Biochemist: This site on a STAS domain-containing protein from Amycolatopsis mixes leucines and a methionine with charged side chains and loop backbone. How does a nanobody cover the greasy parts while satisfying the polar groups beside them?

The target is: MSTTTEPHDRGSRPAEFEAAGEVVRVRAPGDHLDARTAGQLVAPVAAAPPGATVVVDLSAVTHLSLEAAGTLMTLTRHCQAEGRTLRVAASDSARRKLALLGLDAVLPLQPPD

The starting nanobody is: QVQLQESGGGLVQAGGSLRLSCAASGNYPDIEYMGWYRQAPGKEREFVAGIFGDWTFSADSVKGRFTISRDNAKNTVYLQMNSLKPEDTAVYYCAAAEPSESEFYWGQGTQVTVSS

The two are predicted to dock like this:
């Protein structure tokens, strides 16, 4: 009956599953990815079907905190352990921050459009 | 302000090993990220290895040869460099970042020279 709610960002729908489709997209809720907003990505990614490709869409993100980068690393490891492929679509600015941290070598970034 | 002090650089023959150290000191808050970078003559500075919380990671060019680690007393990181090659010759810089900061603190660098 009652559901736990996080403060309101509707940039992505809750858990968008595609039956057998291979791809589940999880969009960041805004242009800043910090500890709180990165935490909003966890449940939709975890709810993706086993074996699905999950695309975490950060294409609108222009500011990315260190804590958010840590969350992305954790999500990547969890997807690997559960047989899901994770991909990250990042803006130019998010890519630059991740590259500065050396995380472009660890995170499965999609090529830029 | 955070001050970073690198040590352990020097001249070594190919196939040899070196261990770099980087200690953070000064009036410092919680340091979350520390990493090693290098710059060879005429090239841009490049990432070598980093440690973020409990996670370690390294560039593909050094994976399996270089290992980053952190002292449990924190704010000190090491770079163990094995199977060194002449192309590893560079000035090695230590960097550190706080969780909320967008800029790194940088050390002054330590020279590593690998002779063939």
């Amino acid at each position: 009956m009652s559901t736990t709610t996080e403060p309101h960002d509707r940039g992505s729908r809750p858990a968008e599953f595609e039956a057998a489709g291979e791809v589940v997209r999880v969009r960041a809720p805004g242009d800043h990815l910090d500890a709180r907003t990165a935490g909003q990505l966890v449940a939709p990614v975890a709810a993706a079907p086993p074996g699905a490709t999950v695309v975490v869409d950060l294409s609108a993100v222009t500011h990315l905190s260190l804590e958010a980068a840590g969350t992305l690393m954790t999500l990547t490891r969890h997807c690997q352990a559960e047989g899901r492929t994770l991909r990250v679509a990042a803006s130019d600015s998010a890519r630059r921050k991740l590259a500065l941290l050396g995380l472009d070598a660890v995170l499965p970034l999609q090529p830029p459009d | 302000q955070v001050q970073l002090q690198e040590s352990g650089g020097g001249l070594v023959q190919a196939g040899g090993s070196l261990r770099l150290s980087c200690a953070a000191s000064g009036n410092y808050p919680d340091i979350e990220y520390m990493g090693w970078y290098r710059q060879a003559p005429g090239k841009e500075r490049e990432f070598v290895a980093g440690i973020f919380g409990d996670w370690t990671f390294s560039a593909d060019s050094v994976k399996g040869r270089f290992t980053i680690s952190r002292d449990n007393a924190k704010n000190t990181v090491y770079l163990q460099m094995n199977s060194l090659k002449p192309e590893d010759t560079a000035v090695y810089y230590c960097a550190a970042a706080e969780p909320s900061e967008s800029e790194f603190y940088w050390g002054q660098g330590t020279q590593v020279t690998v002779s063939s």

Structural biologist: We can take that one binder mutation at a time, comparing each variant with the running best. All structures and binding outcomes here are computed, not measured. Numbering is sequential along each chain, with no antibody scheme.

Biochemist: Is Y to V at position 33, in CDR1, a gain, a loss or neutral for binding?

Structural biologist: A predicted loss. The binder's Y33 rests against target L66 and L101 and hydrogen-bonds to the L101 backbone. With valine, no reliable bound arrangement emerges, perhaps because it lacks the ring's reach.

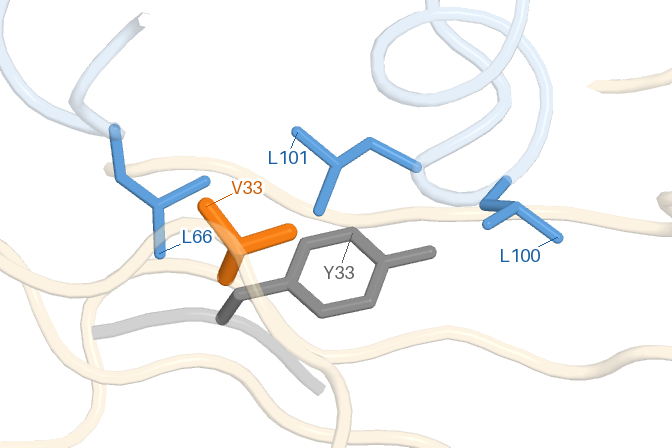
Y to V at binder position 33, with the old side chain gray, the new one orange, and target L66, L100 and L101 blue. In every panel, a dashed line is a polar contact in that particular model; only those that persist from model to model count as bonds in the text.

Biochemist: Does P to A at position 99, in CDR3, sacrifice binding strength?

Structural biologist: Yes, predicted strength falls. The proline only grazes target L66 and E67, yet the alanine variant cannot be placed with confidence. Such light contacts don't explain that, though proline's rigidity may help shape the loop.

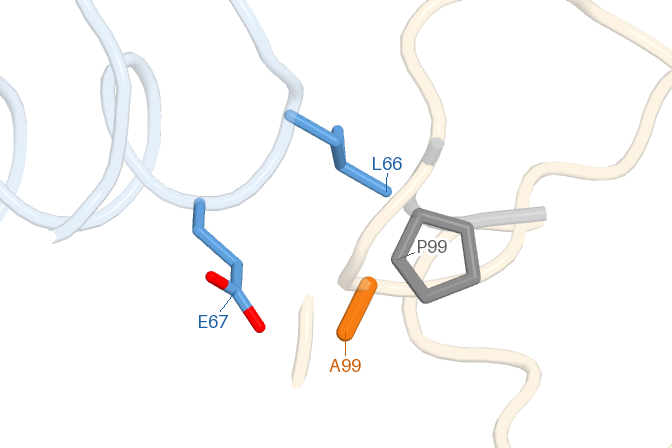
P to A at binder position 99, beside target L66 and E67.

Biochemist: Does Y to L at position 33 weaken or strengthen binding?

Structural biologist: It weakens predicted binding, and the docking is uncertain. Leucine is larger than valine, but hydrophobicity alone apparently cannot replace tyrosine's contacts with target L66 and L101.

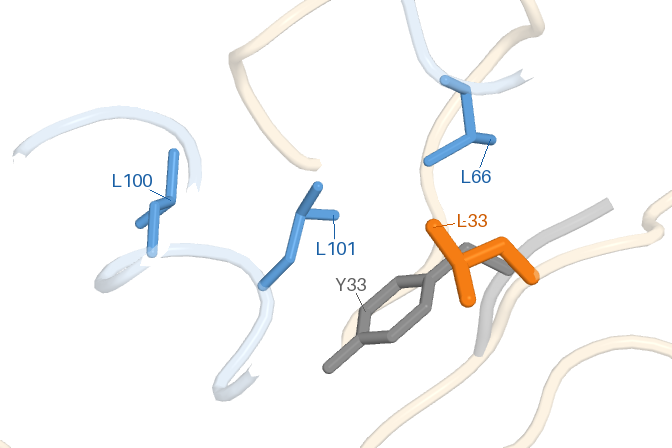
Y to L at binder position 33, laid onto the earlier design's pose, with target L66, L100 and L101.

Biochemist: Up, down or flat: how does P to Y at position 99 affect binding?

Structural biologist: Down, as modelled. Where proline brushes target L66 and E67, a large ring yields no trustworthy complex. With both small and large replacements faring worse, I suspect backbone shape matters here.

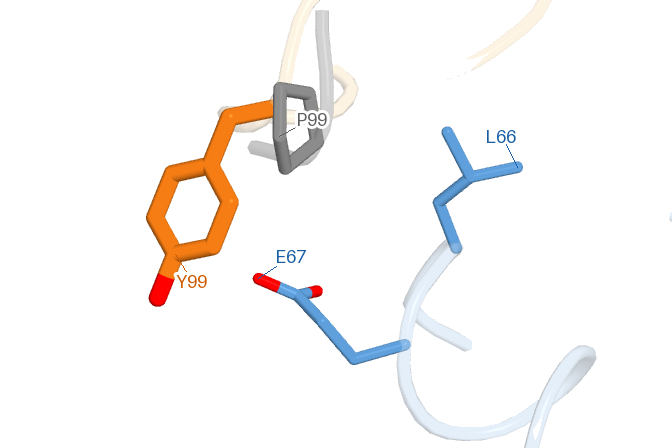
P to Y at binder position 99, overlaid on the earlier pose, near target L66 and E67.

Biochemist: Weaker or stronger: the binder with F to D at position 104, in CDR3?

Structural biologist: Weaker in the prediction, with no dependable binding geometry. The phenylalanine covers target L100 and L101. Aspartate offers those leucines little nonpolar surface, and its charge is probably costly to bury.

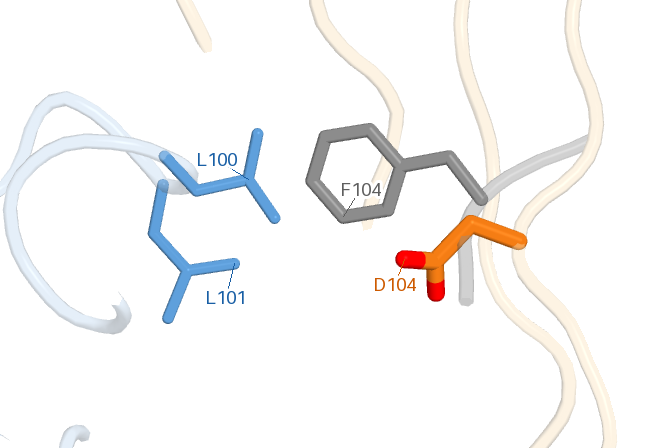
F to D at binder position 104, overlaid on the earlier pose, with target L100 and L101.

Biochemist: If we mutate F to Y at position 57, in CDR2, do we lose affinity?

Structural biologist: No, predicted affinity rises greatly, and this becomes the running best. The ring gives up target M73 but keeps G102, L103 and V106, and it now hydrogen-bonds to the target's L101 backbone. Binder Y33 loses its bond to that backbone, while binder F52 and P99 gain packing against target A69 and E67, respectively. Tyrosine seems to suit this loop by offering a polar partner without giving up an aromatic face.

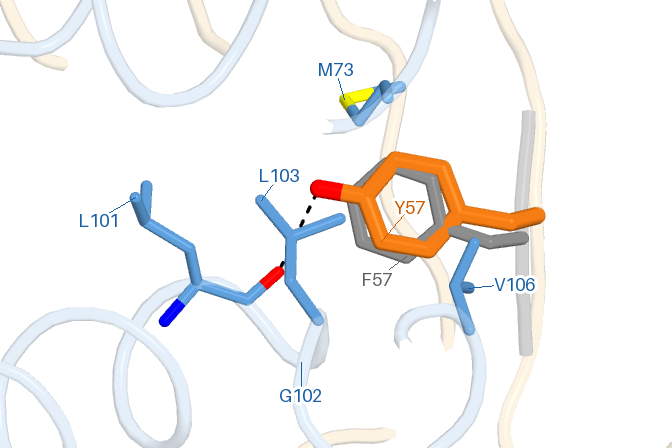
F to Y at binder position 57, among target M73, L101, G102, L103 and V106.

Biochemist: Gain, loss or neutral for Y to N at position 57?

Structural biologist: A large computed loss, with no convincing placement on the target. Asparagine can form hydrogen bonds, but is probably too short to reach the target's L101 backbone while covering G102, L103 and V106.

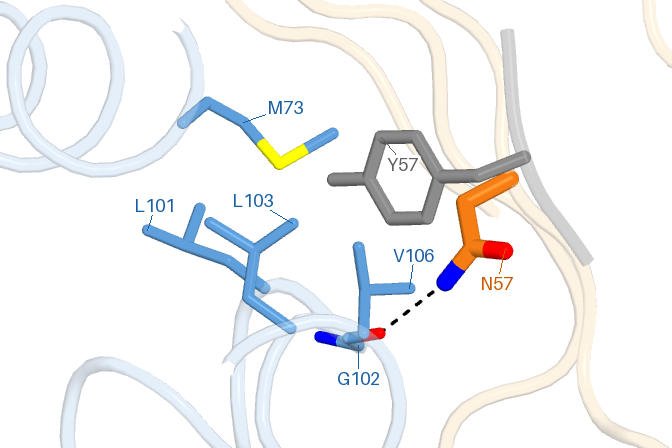
Y to N at binder position 57, with target M73, L101, G102, L103 and V106.

Biochemist: Does E to Y at position 32, in CDR1, cost binding strength?

Structural biologist: No, predicted strength improves, so Y32 joins Y57 in the running best. Both glutamate and tyrosine lie against target L66, and an aromatic ring is plausibly a better neighbour for leucine than a charged side chain. The gain comes despite binder P99 losing its packing against target E67.

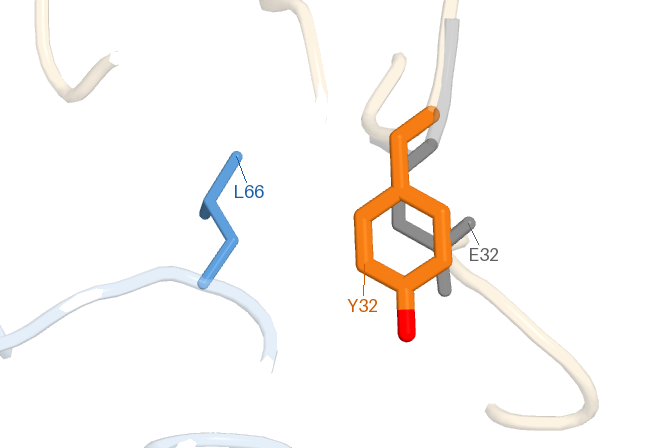
E to Y at binder position 32, beside target L66.

Biochemist: Does Y to S at position 57 strengthen or weaken binding?

Structural biologist: It weakens modelled binding sharply. Serine hydrogen-bonds to the backbone of target G102 instead of L101, and the ring's packing against G102, L103 and V106 disappears. Binder Y37 gains contact with target L100, but neither that nor the new bond appears to make up for the ring.

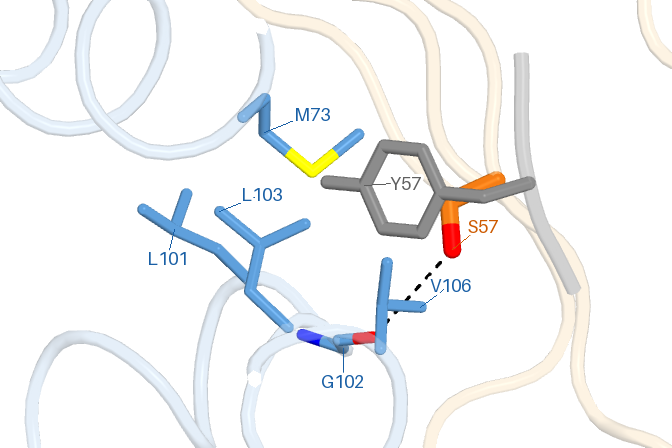
Y to S at binder position 57, with target M73, L101, G102, L103 and V106.

Biochemist: Does binding go up, down or stay flat with E to G at position 101, in the binder's CDR3?

Structural biologist: Up, by prediction, and the running best takes on this glycine. The glutamate hardly meets target L66, whereas the glycine's backbone hydrogen-bonds to target K97. Binder framework residues Y37 and W106 also settle against target L100. Removing a little-used side chain may let the loop sit closer.

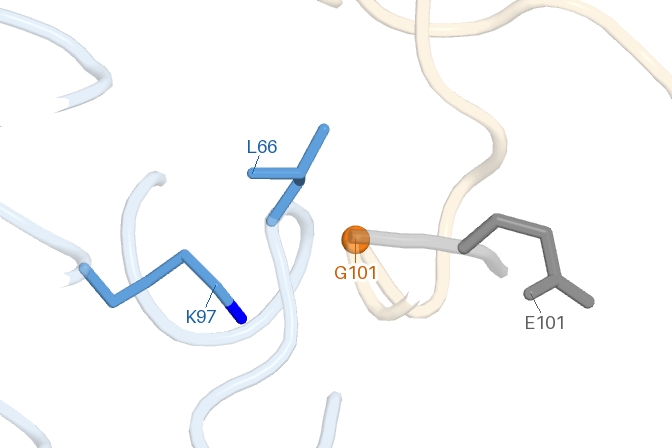
E to G at binder position 101, near target L66 and K97.

Biochemist: Is the binder weaker or stronger with W to F at position 55, in CDR2?

Structural biologist: Weaker, as computed. Tryptophan spans M73, T74 and R77 on a target helix, while phenylalanine keeps M73 and R77 but misses T74. The broader indole seems to cover this stretch better.

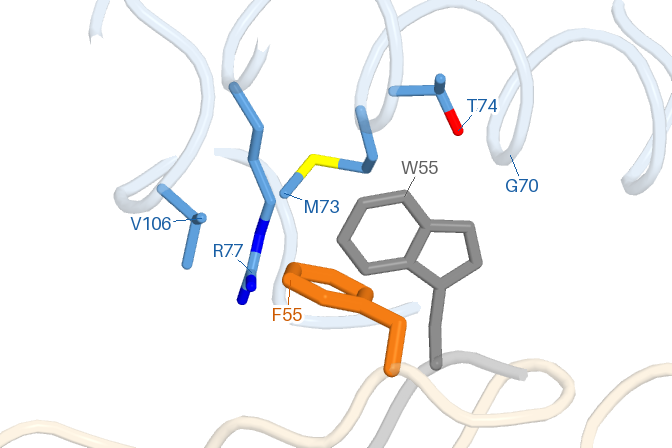
W to F at binder position 55, with target G70, M73, T74, R77 and V106.

Biochemist: Do we lose affinity with A to L at position 97, in the binder's CDR3?

Structural biologist: Yes, expected affinity falls. Leucine packs against target L66, which alanine only skims. However, binder Y32 loses its packing with target E67, binder Y37 its packing with target L100, and binder P99 its backbone hydrogen bond to target L66. The added bulk seems to buy a local contact by displacing others.

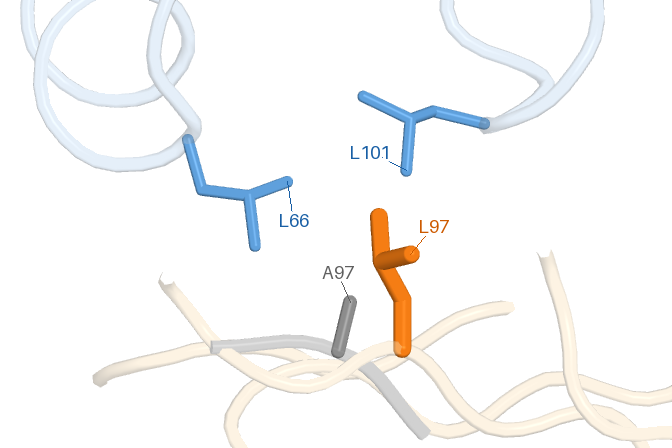
A to L at binder position 97, near target L66 and L101.

Biochemist: On this running best, would you label Y to L at position 33 a gain, a loss or neutral?

Structural biologist: A large predicted loss. Leucine retains target L66 but no longer reaches L101, and binder W106 comes away from target L100. Tyrosine's backbone bond is already absent in the running best, which suggests that its value lies in bridging target L66 and L101.

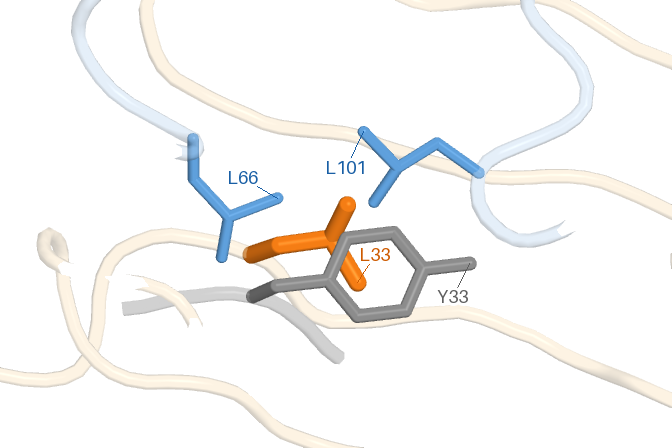
Y to L at binder position 33, with target L66 and L101.

Biochemist: Is any strength sacrificed by S to D at position 100, in the binder's CDR3?

Structural biologist: No, computed strength is about the same, and the running best keeps serine. Both residues sit at the fringe of target L64, S65, L66 and K97, and aspartate also grazes H63. Such loose contact may leave the charge solvated.

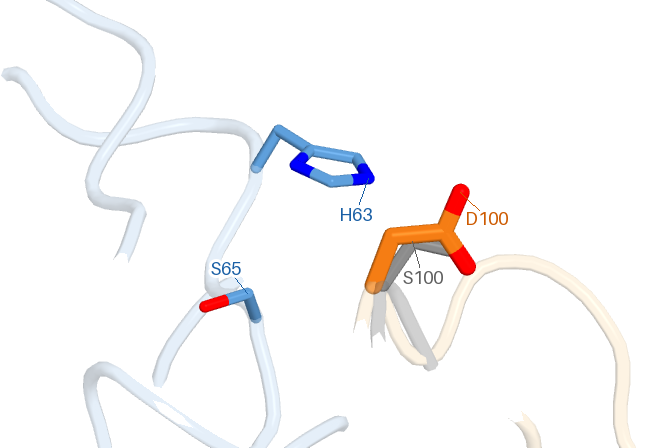
S to D at binder position 100, near target H63 and S65.

Biochemist: Does Y to L at position 32 weaken or strengthen the interaction?

Structural biologist: It weakens it in the prediction, although leucine still contacts target L66 and E67. Binder F52 gains packing against target L66 while binder Y33 loses it, and binder P99 gains a backbone hydrogen bond with target E67. These mixed changes give no clear explanation, though a flat ring may fit better.

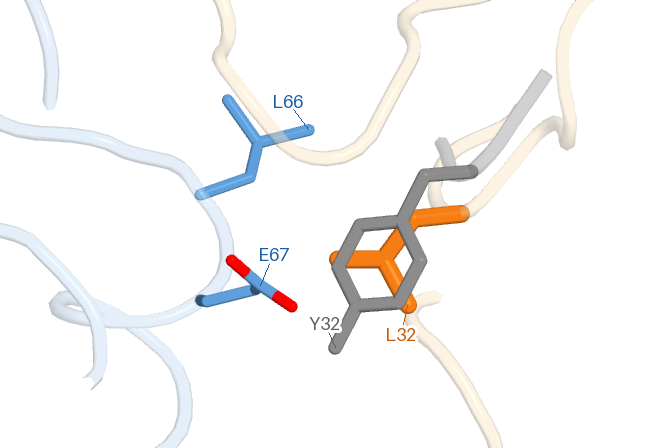
Y to L at binder position 32, beside target L66 and E67.

Biochemist: Up, down or flat for F to Y at position 52, in CDR2?

Structural biologist: Far down, as modelled. Phenylalanine nestles against target G70, M73 and L103. Tyrosine loses that packing and merely brushes L66, and binder W106 loses target L100. I infer that this snug, nonpolar spot has no room or partner for a hydroxyl.

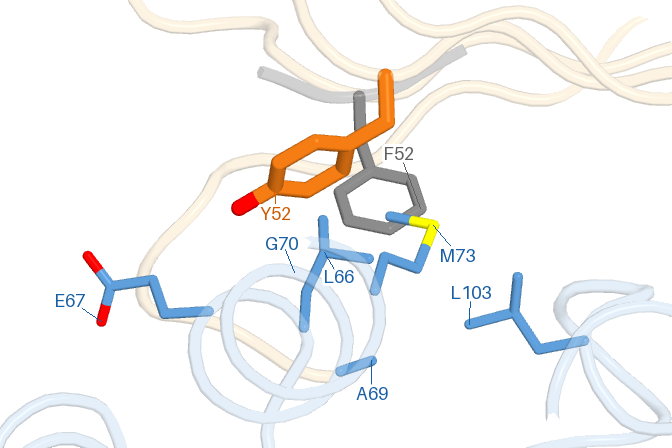
F to Y at binder position 52, with target L66, E67, A69, G70, M73 and L103.

Biochemist: Stronger or weaker with Y to A at position 57?

Structural biologist: Predicted to be weaker. Alanine loses the bond to the target's L101 backbone and scarcely reaches L101, G102 and L103, while binder F52 loses target M73. That again points to a need for both ring and hydroxyl.

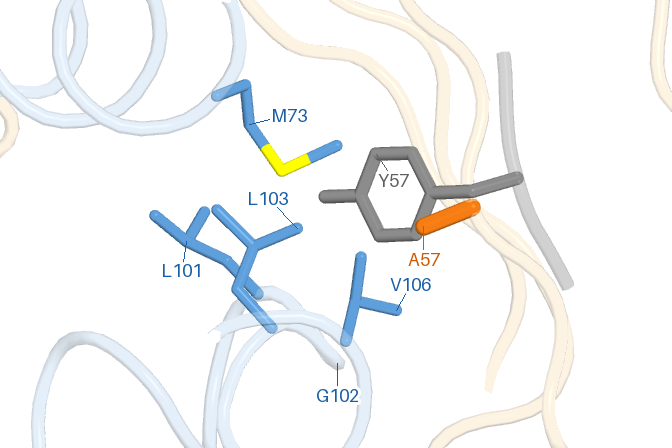
Y to A at binder position 57, with target M73, L101, G102, L103 and V106.

Biochemist: If we mutate G to A at binder position 101, does affinity drop?

Structural biologist: No, predicted affinity holds about level, and glycine stays. Alanine keeps the backbone bond to target K97 and adds packing against L66 and K97, while binder F52 also gains target L66. The extra contacts bring no clear benefit, so the shared backbone bond may matter more.

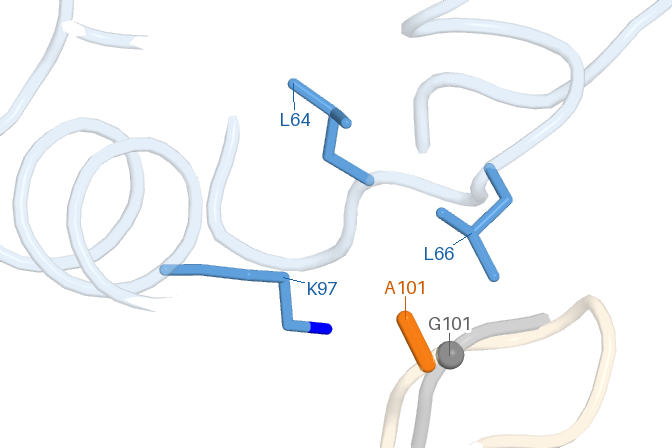
G to A at binder position 101, near target L64, L66 and K97.

Biochemist: Which design comes out best overall?

Structural biologist: The one combining F to Y at position 57, E to Y at position 32 and E to G at position 101. It is predicted to bind far better than the start, with a confidently modelled interface.

Its sequence is: QVQLQESGGGLVQAGGSLRLSCAASGNYPDIYYMGWYRQAPGKEREFVAGIFGDWTYSADSVKGRFTISRDNAKNTVYLQMNSLKPEDTAVYYCAAAEPSGSEFYWGQGTQVTVSS

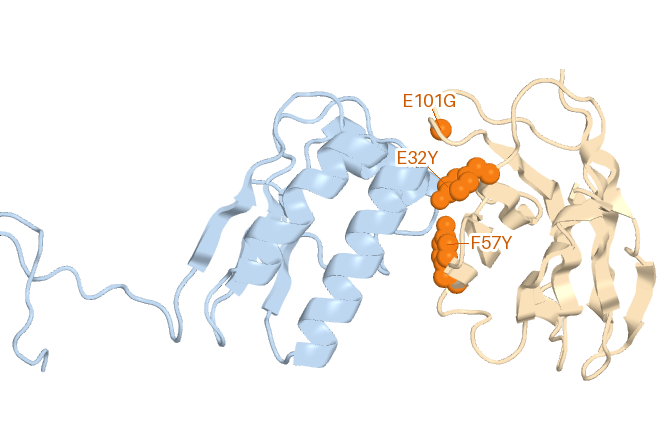
The whole final complex, with the target pale blue, the binder pale orange and the side chains that differ from the start as orange spheres.

Biochemist: So what does this target want from a binder?

Structural biologist: The predictions favor aromatic side chains over its nonpolar surface, together with hydrogen bonds to its backbone. In CDR1, they favor Y32 against target L66 and E67, and Y33 bridging target L66 and L101. In CDR2, they favor F52 against target G70, M73 and L103, the broad W55 across target M73, T74 and R77, and Y57 covering the target loop while bonding to the L101 backbone.

In CDR3, they favor proline at 99, glycine or alanine at 101 with its backbone bonded to target K97, and F104 over target L100 and L101. Binder framework residues Y37, F47 and W106 add contacts along target L100 to G102, though no variant tests them, and binder position 100 tolerates serine or aspartate.

They disfavor replacing the binder's rings at 32, 33, 55 or 57 with smaller side chains, or putting leucine at 97, aspartate at 104 or tyrosine at 52. An added hydroxyl is favored at 57, where it appears to find a backbone partner, and disfavored at 52, where it seems to disrupt close packing.